# Mutating a nanobody against a bacterial thioredoxin-like protein

The target was a bacterial thioredoxin-like fold domain-containing protein.

Target sequence: MMQVKILSTPACGECAKAKKLLEEIKPQYPELVVEEVDMATPEGQEIISKYMIMSSPGVIINGELFSTGALDKQKLIEKLDNLK

Starting nanobody, numbered sequentially along the chain: QVQLVESGGGLVQAGGSLRLSCAVSGRTDSIGNVGWFRQAPGKEREFVATIDWSLGVTLYADSVKGRFTISRDTAKNMVFLQMNSLKIEDTALYYCAVDLRPDFHFATEPEEYDYWGQGTQVTVSS

A model of the two together, with the target as the first chain:
Amino acid sequence: MMQVKILSTPACGECAKAKKLLEEIKPQYPELVVEEVDMATPEGQEIISKYMIMSSPGVIINGELFSTGALDKQKLIEKLDNLK
Amino acid sequence: QVQLVESGGGLVQAGGSLRLSCAVSGRTDSIGNVGWFRQAPGKEREFVATIDWSLGVTLYADSVKGRFTISRDTAKNMVFLQMNSLKIEDTALYYCAVDLRPDFHFATEPEEYDYWGQGTQVTVSS
Repeated sequence: MMQVKILSTPACGECAKAKKLLEEIKPQYPELVVEEVDMATPEGQEIISKYMIMSSPGVIINGELFSTGALDKQKLIEKLDNLK
Repeated sequence: QVQLVESGGGLVQAGGSLRLSCAVSGRTDSIGNVGWFRQAPGKEREFVATIDWSLGVTLYADSVKGRFTISRDTAKNMVFLQMNSLKIEDTALYYCAVDLRPDFHFATEPEEYDYWGQGTQVTVSS
């Protein structure tokens, strides 16, 4: 099970990079499900509070905070490979 | 090219309340955090609270959580600090500060802030 939530805002360059990275690796992970959550919505703000997210984007994998800010491709791949 | 003016400081008895205001003017199109810091004599400047301008989400230092509330008025470019249940330890010069990084983040260190006000004195007596 590979459930990824990405919390983002529209004016966020690192968010755009992270979303692009997730799209690029999707073919290598057929179980990967990606949900984008807008930080400005009530759901987004509840998640910010719950996980104490300190910057954008926030990336949550299987209910556990994985990263905030710039998403590291190598670390993401290592995490997903361990979930196979 | 941002100017910050604090107001609302004063002398108050322990257990009392004060409301600080911070007016932000100038080039305000890239406001990120607006935060409050305080400095007591002989101490380093200490983080109190911050609010992210675009989302309105807040973060507090543990020492003030539950007693202080930061809020904003985006129409007036103002930030407020409601201080309740004041203690003698809250006595300090209170500064507001702003960073110009509009992406969501919390800034808790003074070095992350670009512009500072001159401060308003809060004195809590027994």

All structures and binding effects here were computed rather than measured, so they may be mistaken.

## Step 1: L100E/R101A/H105S

Predicted affinity decreased with L100E/R101A/H105S, so the starting design remained the reference, the best design so far. Of these CDR3 residues, only H105 had made steady contact, resting against target S55. The variant could not be placed reliably on the target. Serine may have been too small to replace the histidine ring, but the two charge changes could also have contributed.

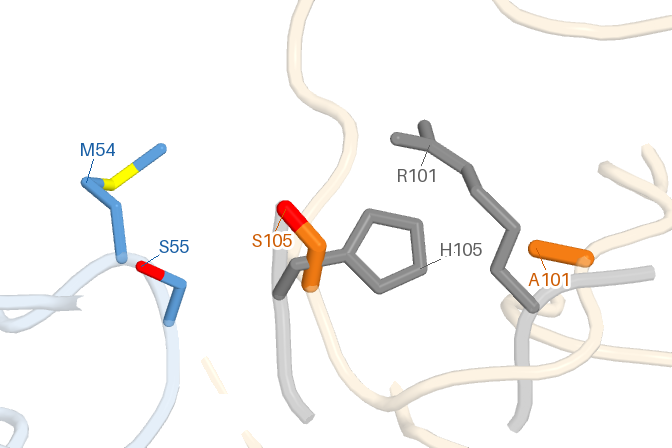
H105S and R101A are shown with target M54 and S55, with old side chains in gray, new ones in orange and target residues in blue. Throughout, dashed lines are the polar contacts of just the one model drawn; some don't hold up in repeat predictions, and the text doesn't count them.

## Step 2: L55F/V57L/F106P

The modelled interaction got much weaker with L55F/V57L/F106P. In the reference, binder L55 lay against target M39 and A40, and binder V57 against target Q45. Binder F106 held target M54 through both packing and a backbone hydrogen bond. Proline has neither an aromatic ring nor a backbone NH, which may help explain why no dependable binding pose emerged.

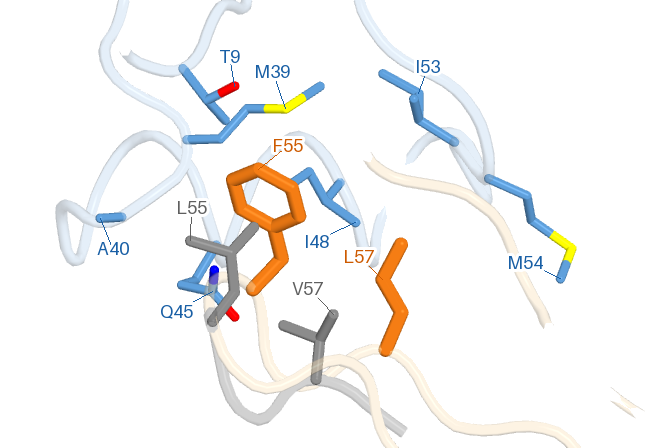
L55F and V57L appear with target residues including M39, A40 and Q45.

## Step 3: L55T

On its own, L55T lowered predicted affinity. This CDR2 leucine had covered target M39 and A40 while its backbone hydrogen-bonded to target Q45. With threonine, the nanobody's placement became uncertain. A shorter, more polar side chain probably suited that nonpolar patch less well.

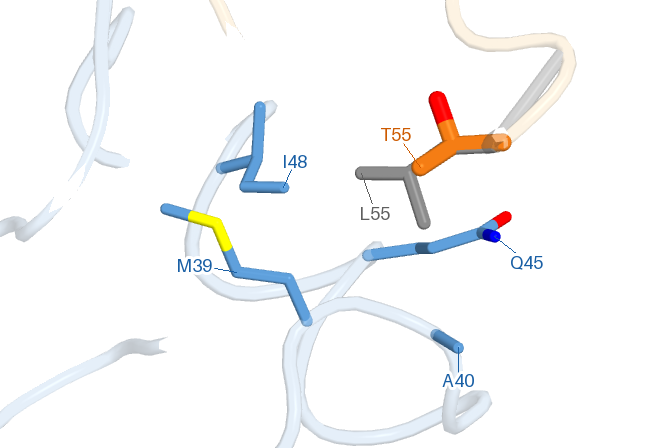
L55T is overlaid on the reference pose beside target M39, A40, Q45 and I48.

## Step 4: V57L/H105Q/T108I

With V57L/H105Q/T108I, predicted affinity increased, and this variant became the reference. The nanobody shifted on the target. Where binder V57 had met target Q45, the longer leucine lay against target M39 and A40. Binder I108 reached target M54, whereas the threonine had lacked a steady partner. Binder Q105 only grazed target M54 and S55.

Neighbouring residues changed roles too. Binder L55 lost its original contacts, binder T58 gained hydrogen bonds to target Q45, and binder L59 picked up target M52. Better nonpolar coverage of the target's methionines is a plausible reason for the gain, though no single mutation can be credited.

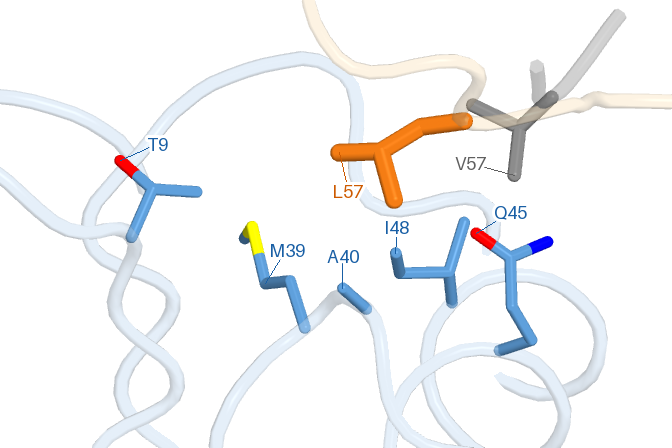
V57L is shown with target T9, M39, A40, Q45 and I48.

## Step 5: F104L/F106M/I108M

F104L/F106M/I108M sharply reduced predicted affinity. Binder F104 had sat against target M39, S55 and S56, binder F106 against target I48 and M54, and binder I108 against that same M54. The replacements were all hydrophobic, yet no reliable pose remained. This suggests that shape, perhaps the broad faces of the rings, mattered along with greasiness.

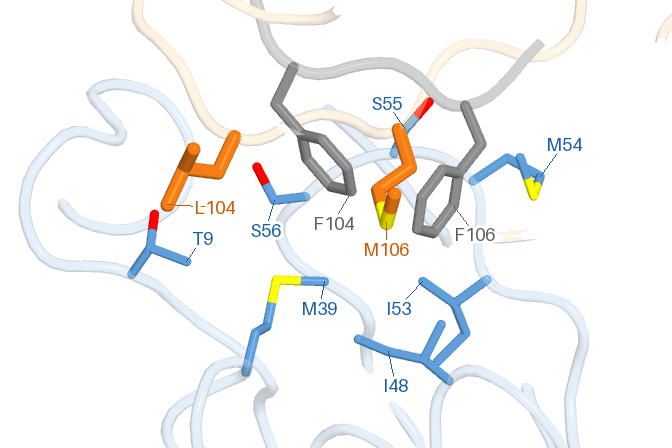
F104L and F106M appear with target residues including M39, I48, M54 and S56.

## Step 6: F104M/F106S/A107P

The modelled interaction was far weaker after F104M/F106S/A107P. Both CDR3 rings were again removed from the surface around target M39, I48 and M54, and proline replaced an alanine that had only brushed target M54. Lost packing or a constrained loop could account for the lack of a convincing pose.

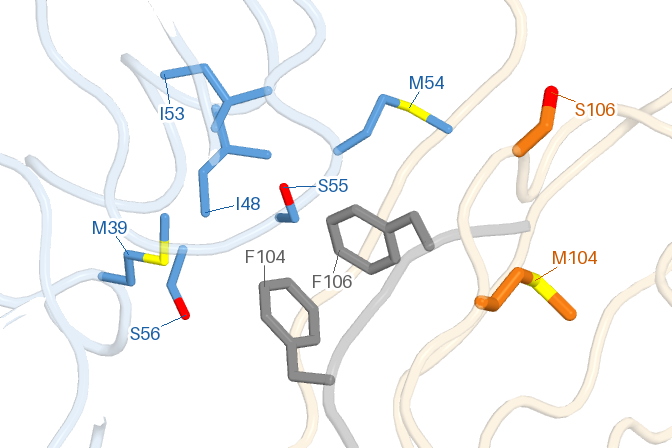
F104M and F106S are laid onto the reference pose near target M39, I48 and M54.

## Step 7: L55T/L59V/A107D

Predicted affinity fell steeply with L55T/L59V/A107D. In this reference, binder L55 touched target T9, and binder L59 spanned target M52 and M54. The variant had no trustworthy placement. Shortening both leucines may have cost packing, while binder D107 may have put a poorly accommodated charge beside the target's nonpolar M54.

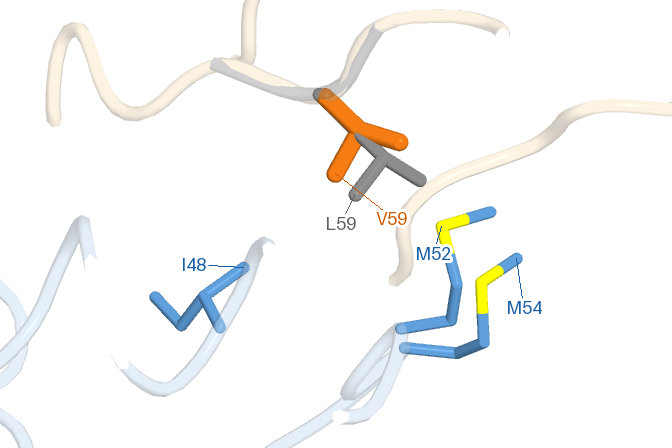
L59V is overlaid on the reference pose with target I48, M52 and M54.

## Step 8: T58I/L100E/R101A

T58I/L100E/R101A strengthened the modelled interaction, and all three mutations entered the reference. Binder I58 kept the backbone hydrogen bond to target Q45 but lost the one made by threonine's side chain. Binder positions 100 and 101 had no steady contact before or after, so the contacts do not explain the gain.

L100E/R101A had also been part of step 1. Their acceptance here casts suspicion on H105S in that earlier decrease, although the surrounding sequence differed.

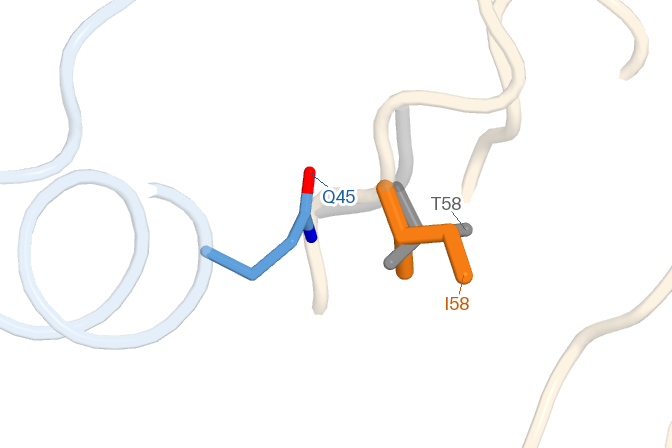
T58I is shown beside target Q45.

## Step 9: L57V/I58T/E100T

A large decrease in predicted affinity followed L57V/I58T/E100T. Two CDR2 positions returned to their starting residues, and the binding geometry became uncertain. Valine may have fallen short of target M39 and A40, which the leucine had reached. However, binder position 58, bonded through its backbone to target Q45, and the noncontacting position 100 changed at the same time.

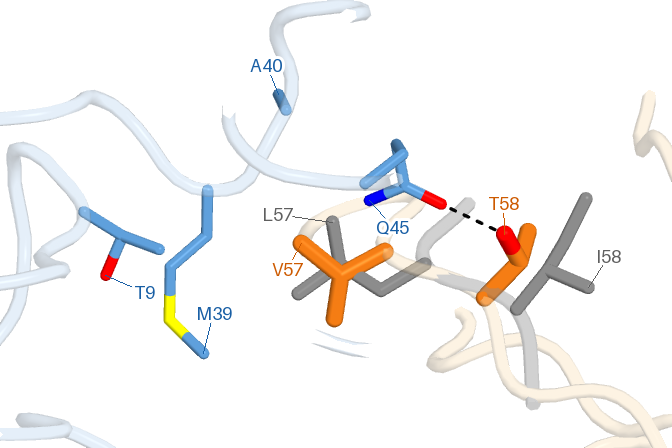
L57V and I58T appear with target T9, M39, A40 and Q45.

## Step 10: P102K

P102K left predicted affinity essentially unchanged and was not kept. Neither proline nor lysine at this CDR3 position made lasting contact with the target, which may be why swapping a rigid residue for a flexible, charged one mattered so little.

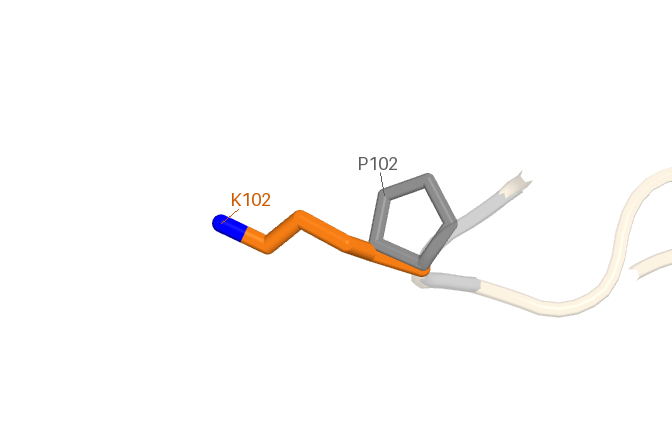
P102K is shown with no target residue close enough to draw.

## Step 11: L57I/F104E/F106M

L57I/F104E/F106M made the modelled interaction much weaker. Glutamate put a charge where binder F104 had nestled among target M39, M54, S55 and S56, and burying a charge without a partner is usually costly. The binder also lost its ring beside target I48 and changed side-chain branching beside target A40. Any of these could have contributed, and no clear pose was available to distinguish them.

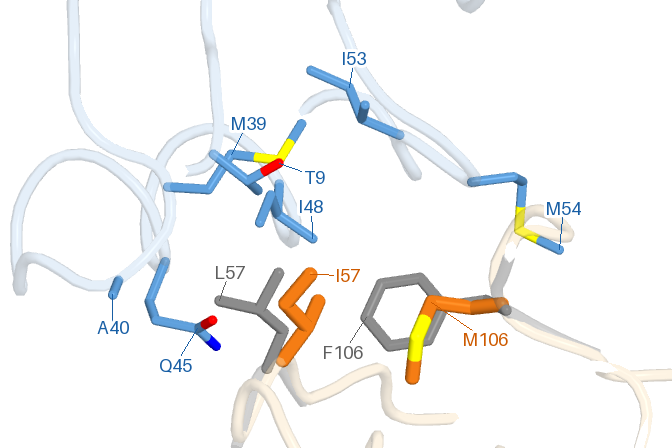
L57I and F106M are laid onto the reference pose near target M39, A40, I48 and M54.

## Step 12: L55P/G56K/F106P

With L55P/G56K/F106P, predicted affinity dropped a long way. Prolines replaced the binder residues that touched target T9, I48 and M54, and lysine replaced a glycine that had skimmed target Q45. All three mutations restrict backbone freedom, so distorted loops may explain why the nanobody found no well-defined position.

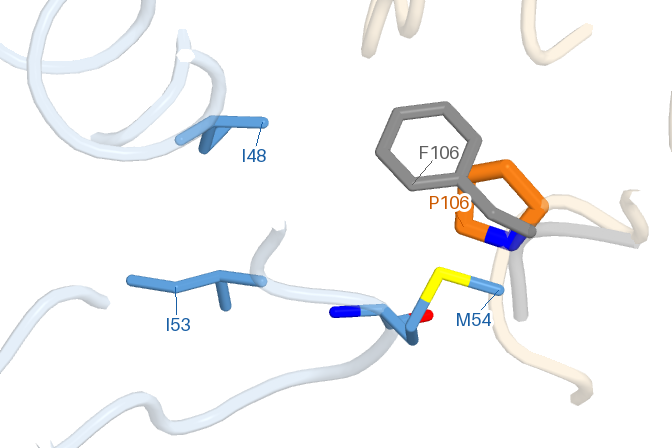
F106P is overlaid on the reference pose with target I48, I53 and M54.

## Step 13: L57S/I58R/Q105Y

The modelled interaction weakened greatly with L57S/I58R/Q105Y. Binder L57 had covered target M39 and A40, the binder's I58 backbone had bonded to target Q45, and binder Q105 by now hydrogen-bonded to the backbone of target M54. The variant's pose was unresolved. Serine probably offered too little nonpolar surface, and the bulkier arginine and tyrosine may have disturbed those bonds.

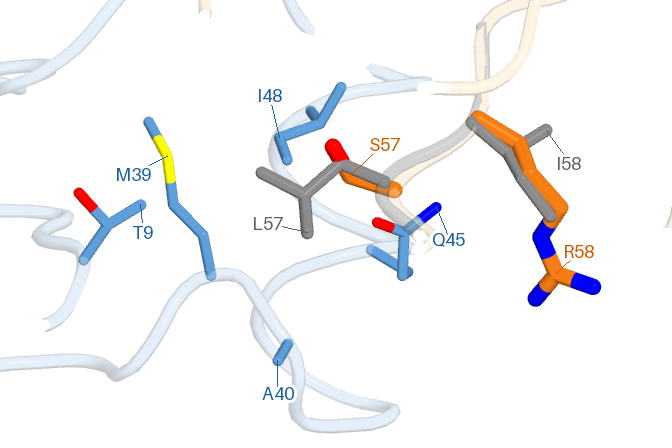
L57S and I58R are laid onto the reference pose near target M39, A40 and Q45.

## Step 14: D52W

D52W raised predicted affinity and was carried into the reference. Neither the aspartate nor the tryptophan in CDR2 touched the target steadily, and binder L59 actually lost its contact with target M54. The gain belongs to this mutation, but the contacts do not account for it. One possibility is that the large, neutral ring supported the binder's own loops.

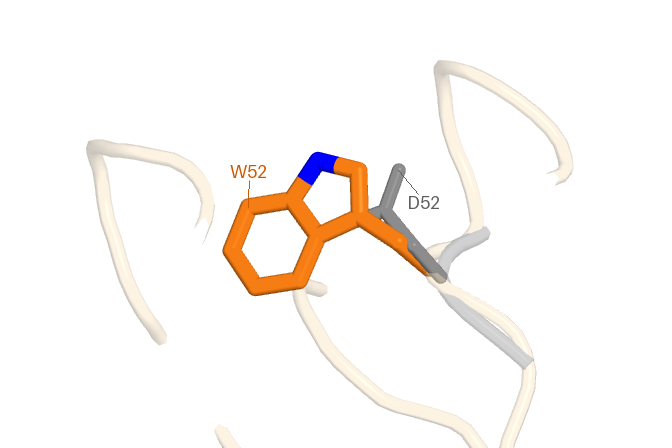
D52W is shown with no target residue near enough to include.

## Step 15: D99S

Predicted affinity decreased with D99S. This CDR3 position had no steady target partner in either form, but the hydrogen bond from binder Q105 to the backbone of target M54 disappeared. The aspartate may have helped hold the loop in shape, influencing the interface from a distance.

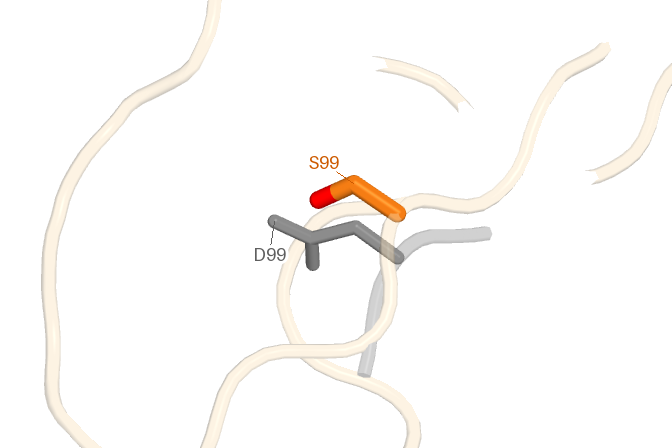
D99S appears without target residues, as none lies close enough.

## Step 16: P102K

Tried on the updated reference, P102K left the modelled interaction about as strong as before and again was not adopted. As in step 10, neither side chain engaged the target steadily, consistent with a position that contributed little directly.

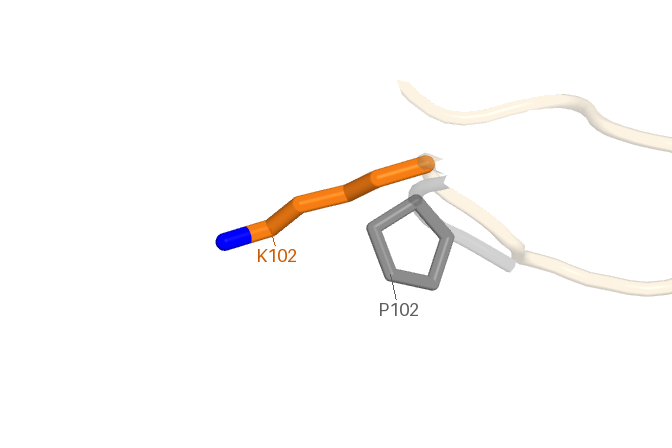
P102K is pictured with no target residue within drawing range.

## Step 17: L57Q/F106V/I108W

L57Q/F106V/I108W caused a large loss of predicted affinity. The nanobody shifted, with binder Q57 away from target M39 and A40 and only grazing target I48, I53 and M54. Binder V106 kept its packing and backbone bond with target M54 but missed target I48, and binder W108 had no steady contact.

The new pose added contacts from binder L55, D103 and F104 to target M39, C12 and S56, respectively. It lost those from binder I58, L59 and K65 to target Q45, M52 and S49. Keeping the backbone bond to target M54 was apparently not enough without the surrounding fit.

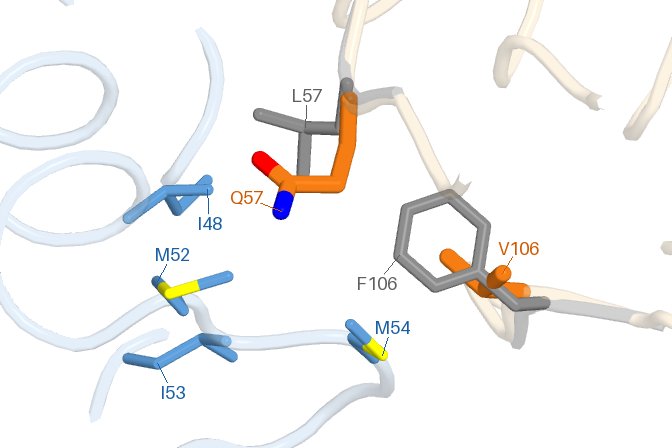
L57Q and F106V are shown with the old binder laid onto the new pose, near target I48, M52, I53 and M54.

## Step 18: L55S/I58S/F106I

After L55S/I58S/F106I, the modelled interaction was much weaker. Small serines replaced the binder residues that had met target T9 and Q45, and isoleucine replaced the ring against target I48 and M54. No credible pose resulted. Reduced hydrophobic bulk across both loops is a possible cause, though the individual effects cannot be separated.

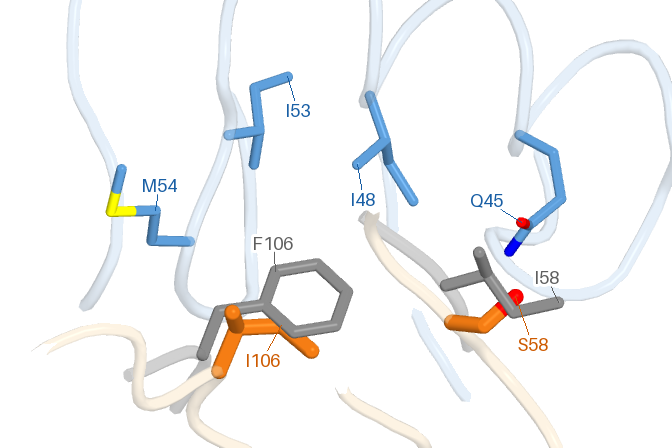
F106I and I58S appear with target Q45, I48, I53 and M54.

## The final design

The best design came from step 14 and carried D52W/V57L/T58I/L100E/R101A/H105Q/T108I. Its predicted affinity was far higher than that of the starting nanobody, and its interface was modelled with confidence.

Final sequence: QVQLVESGGGLVQAGGSLRLSCAVSGRTDSIGNVGWFRQAPGKEREFVATIWWSLGLILYADSVKGRFTISRDTAKNMVFLQMNSLKIEDTALYYCAVDEAPDFQFAIEPEEYDYWGQGTQVTVSS

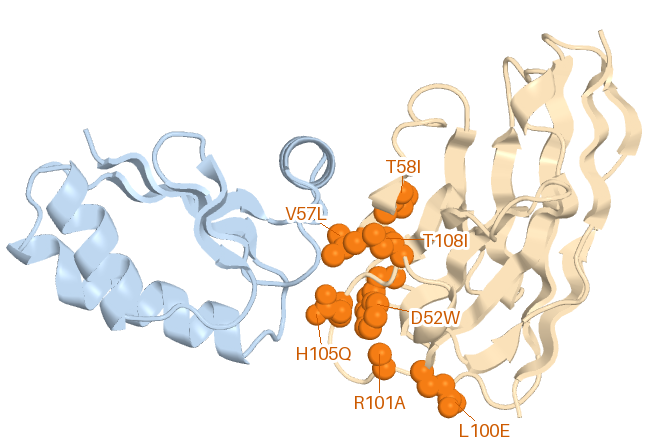
The final complex is shown with the target in pale blue, the binder in pale orange and the mutated side chains as orange spheres.

## What this target wants from a binder

The predictions favor hydrophobic coverage of target M39, I48, M52 and M54. In CDR3, that means phenylalanines at binder positions 104 and 106, supported by I108. Every variant lacking F106 had much lower predicted affinity, although each carried other mutations, and F104 was only ever replaced alongside it. In CDR2, the favored leucines at 55, 57 and 59 covered target T9, the M39 and A40 patch, and M52, respectively.

Hydrogen bonds completed the modelled interface. The backbones of binder I58 and F106 bonded to target Q45 and M54, while the long polar side chains of binder Q105 and framework K65 reached target M54 and S49. Away from direct contact, the predictions favor tryptophan at binder position 52 and aspartate at 99, and accept proline or lysine at 102.

They disfavor combinations that remove the CDR3 rings, shrink the contacting leucines, put polar or charged groups on the nonpolar patches, or introduce prolines at the interface.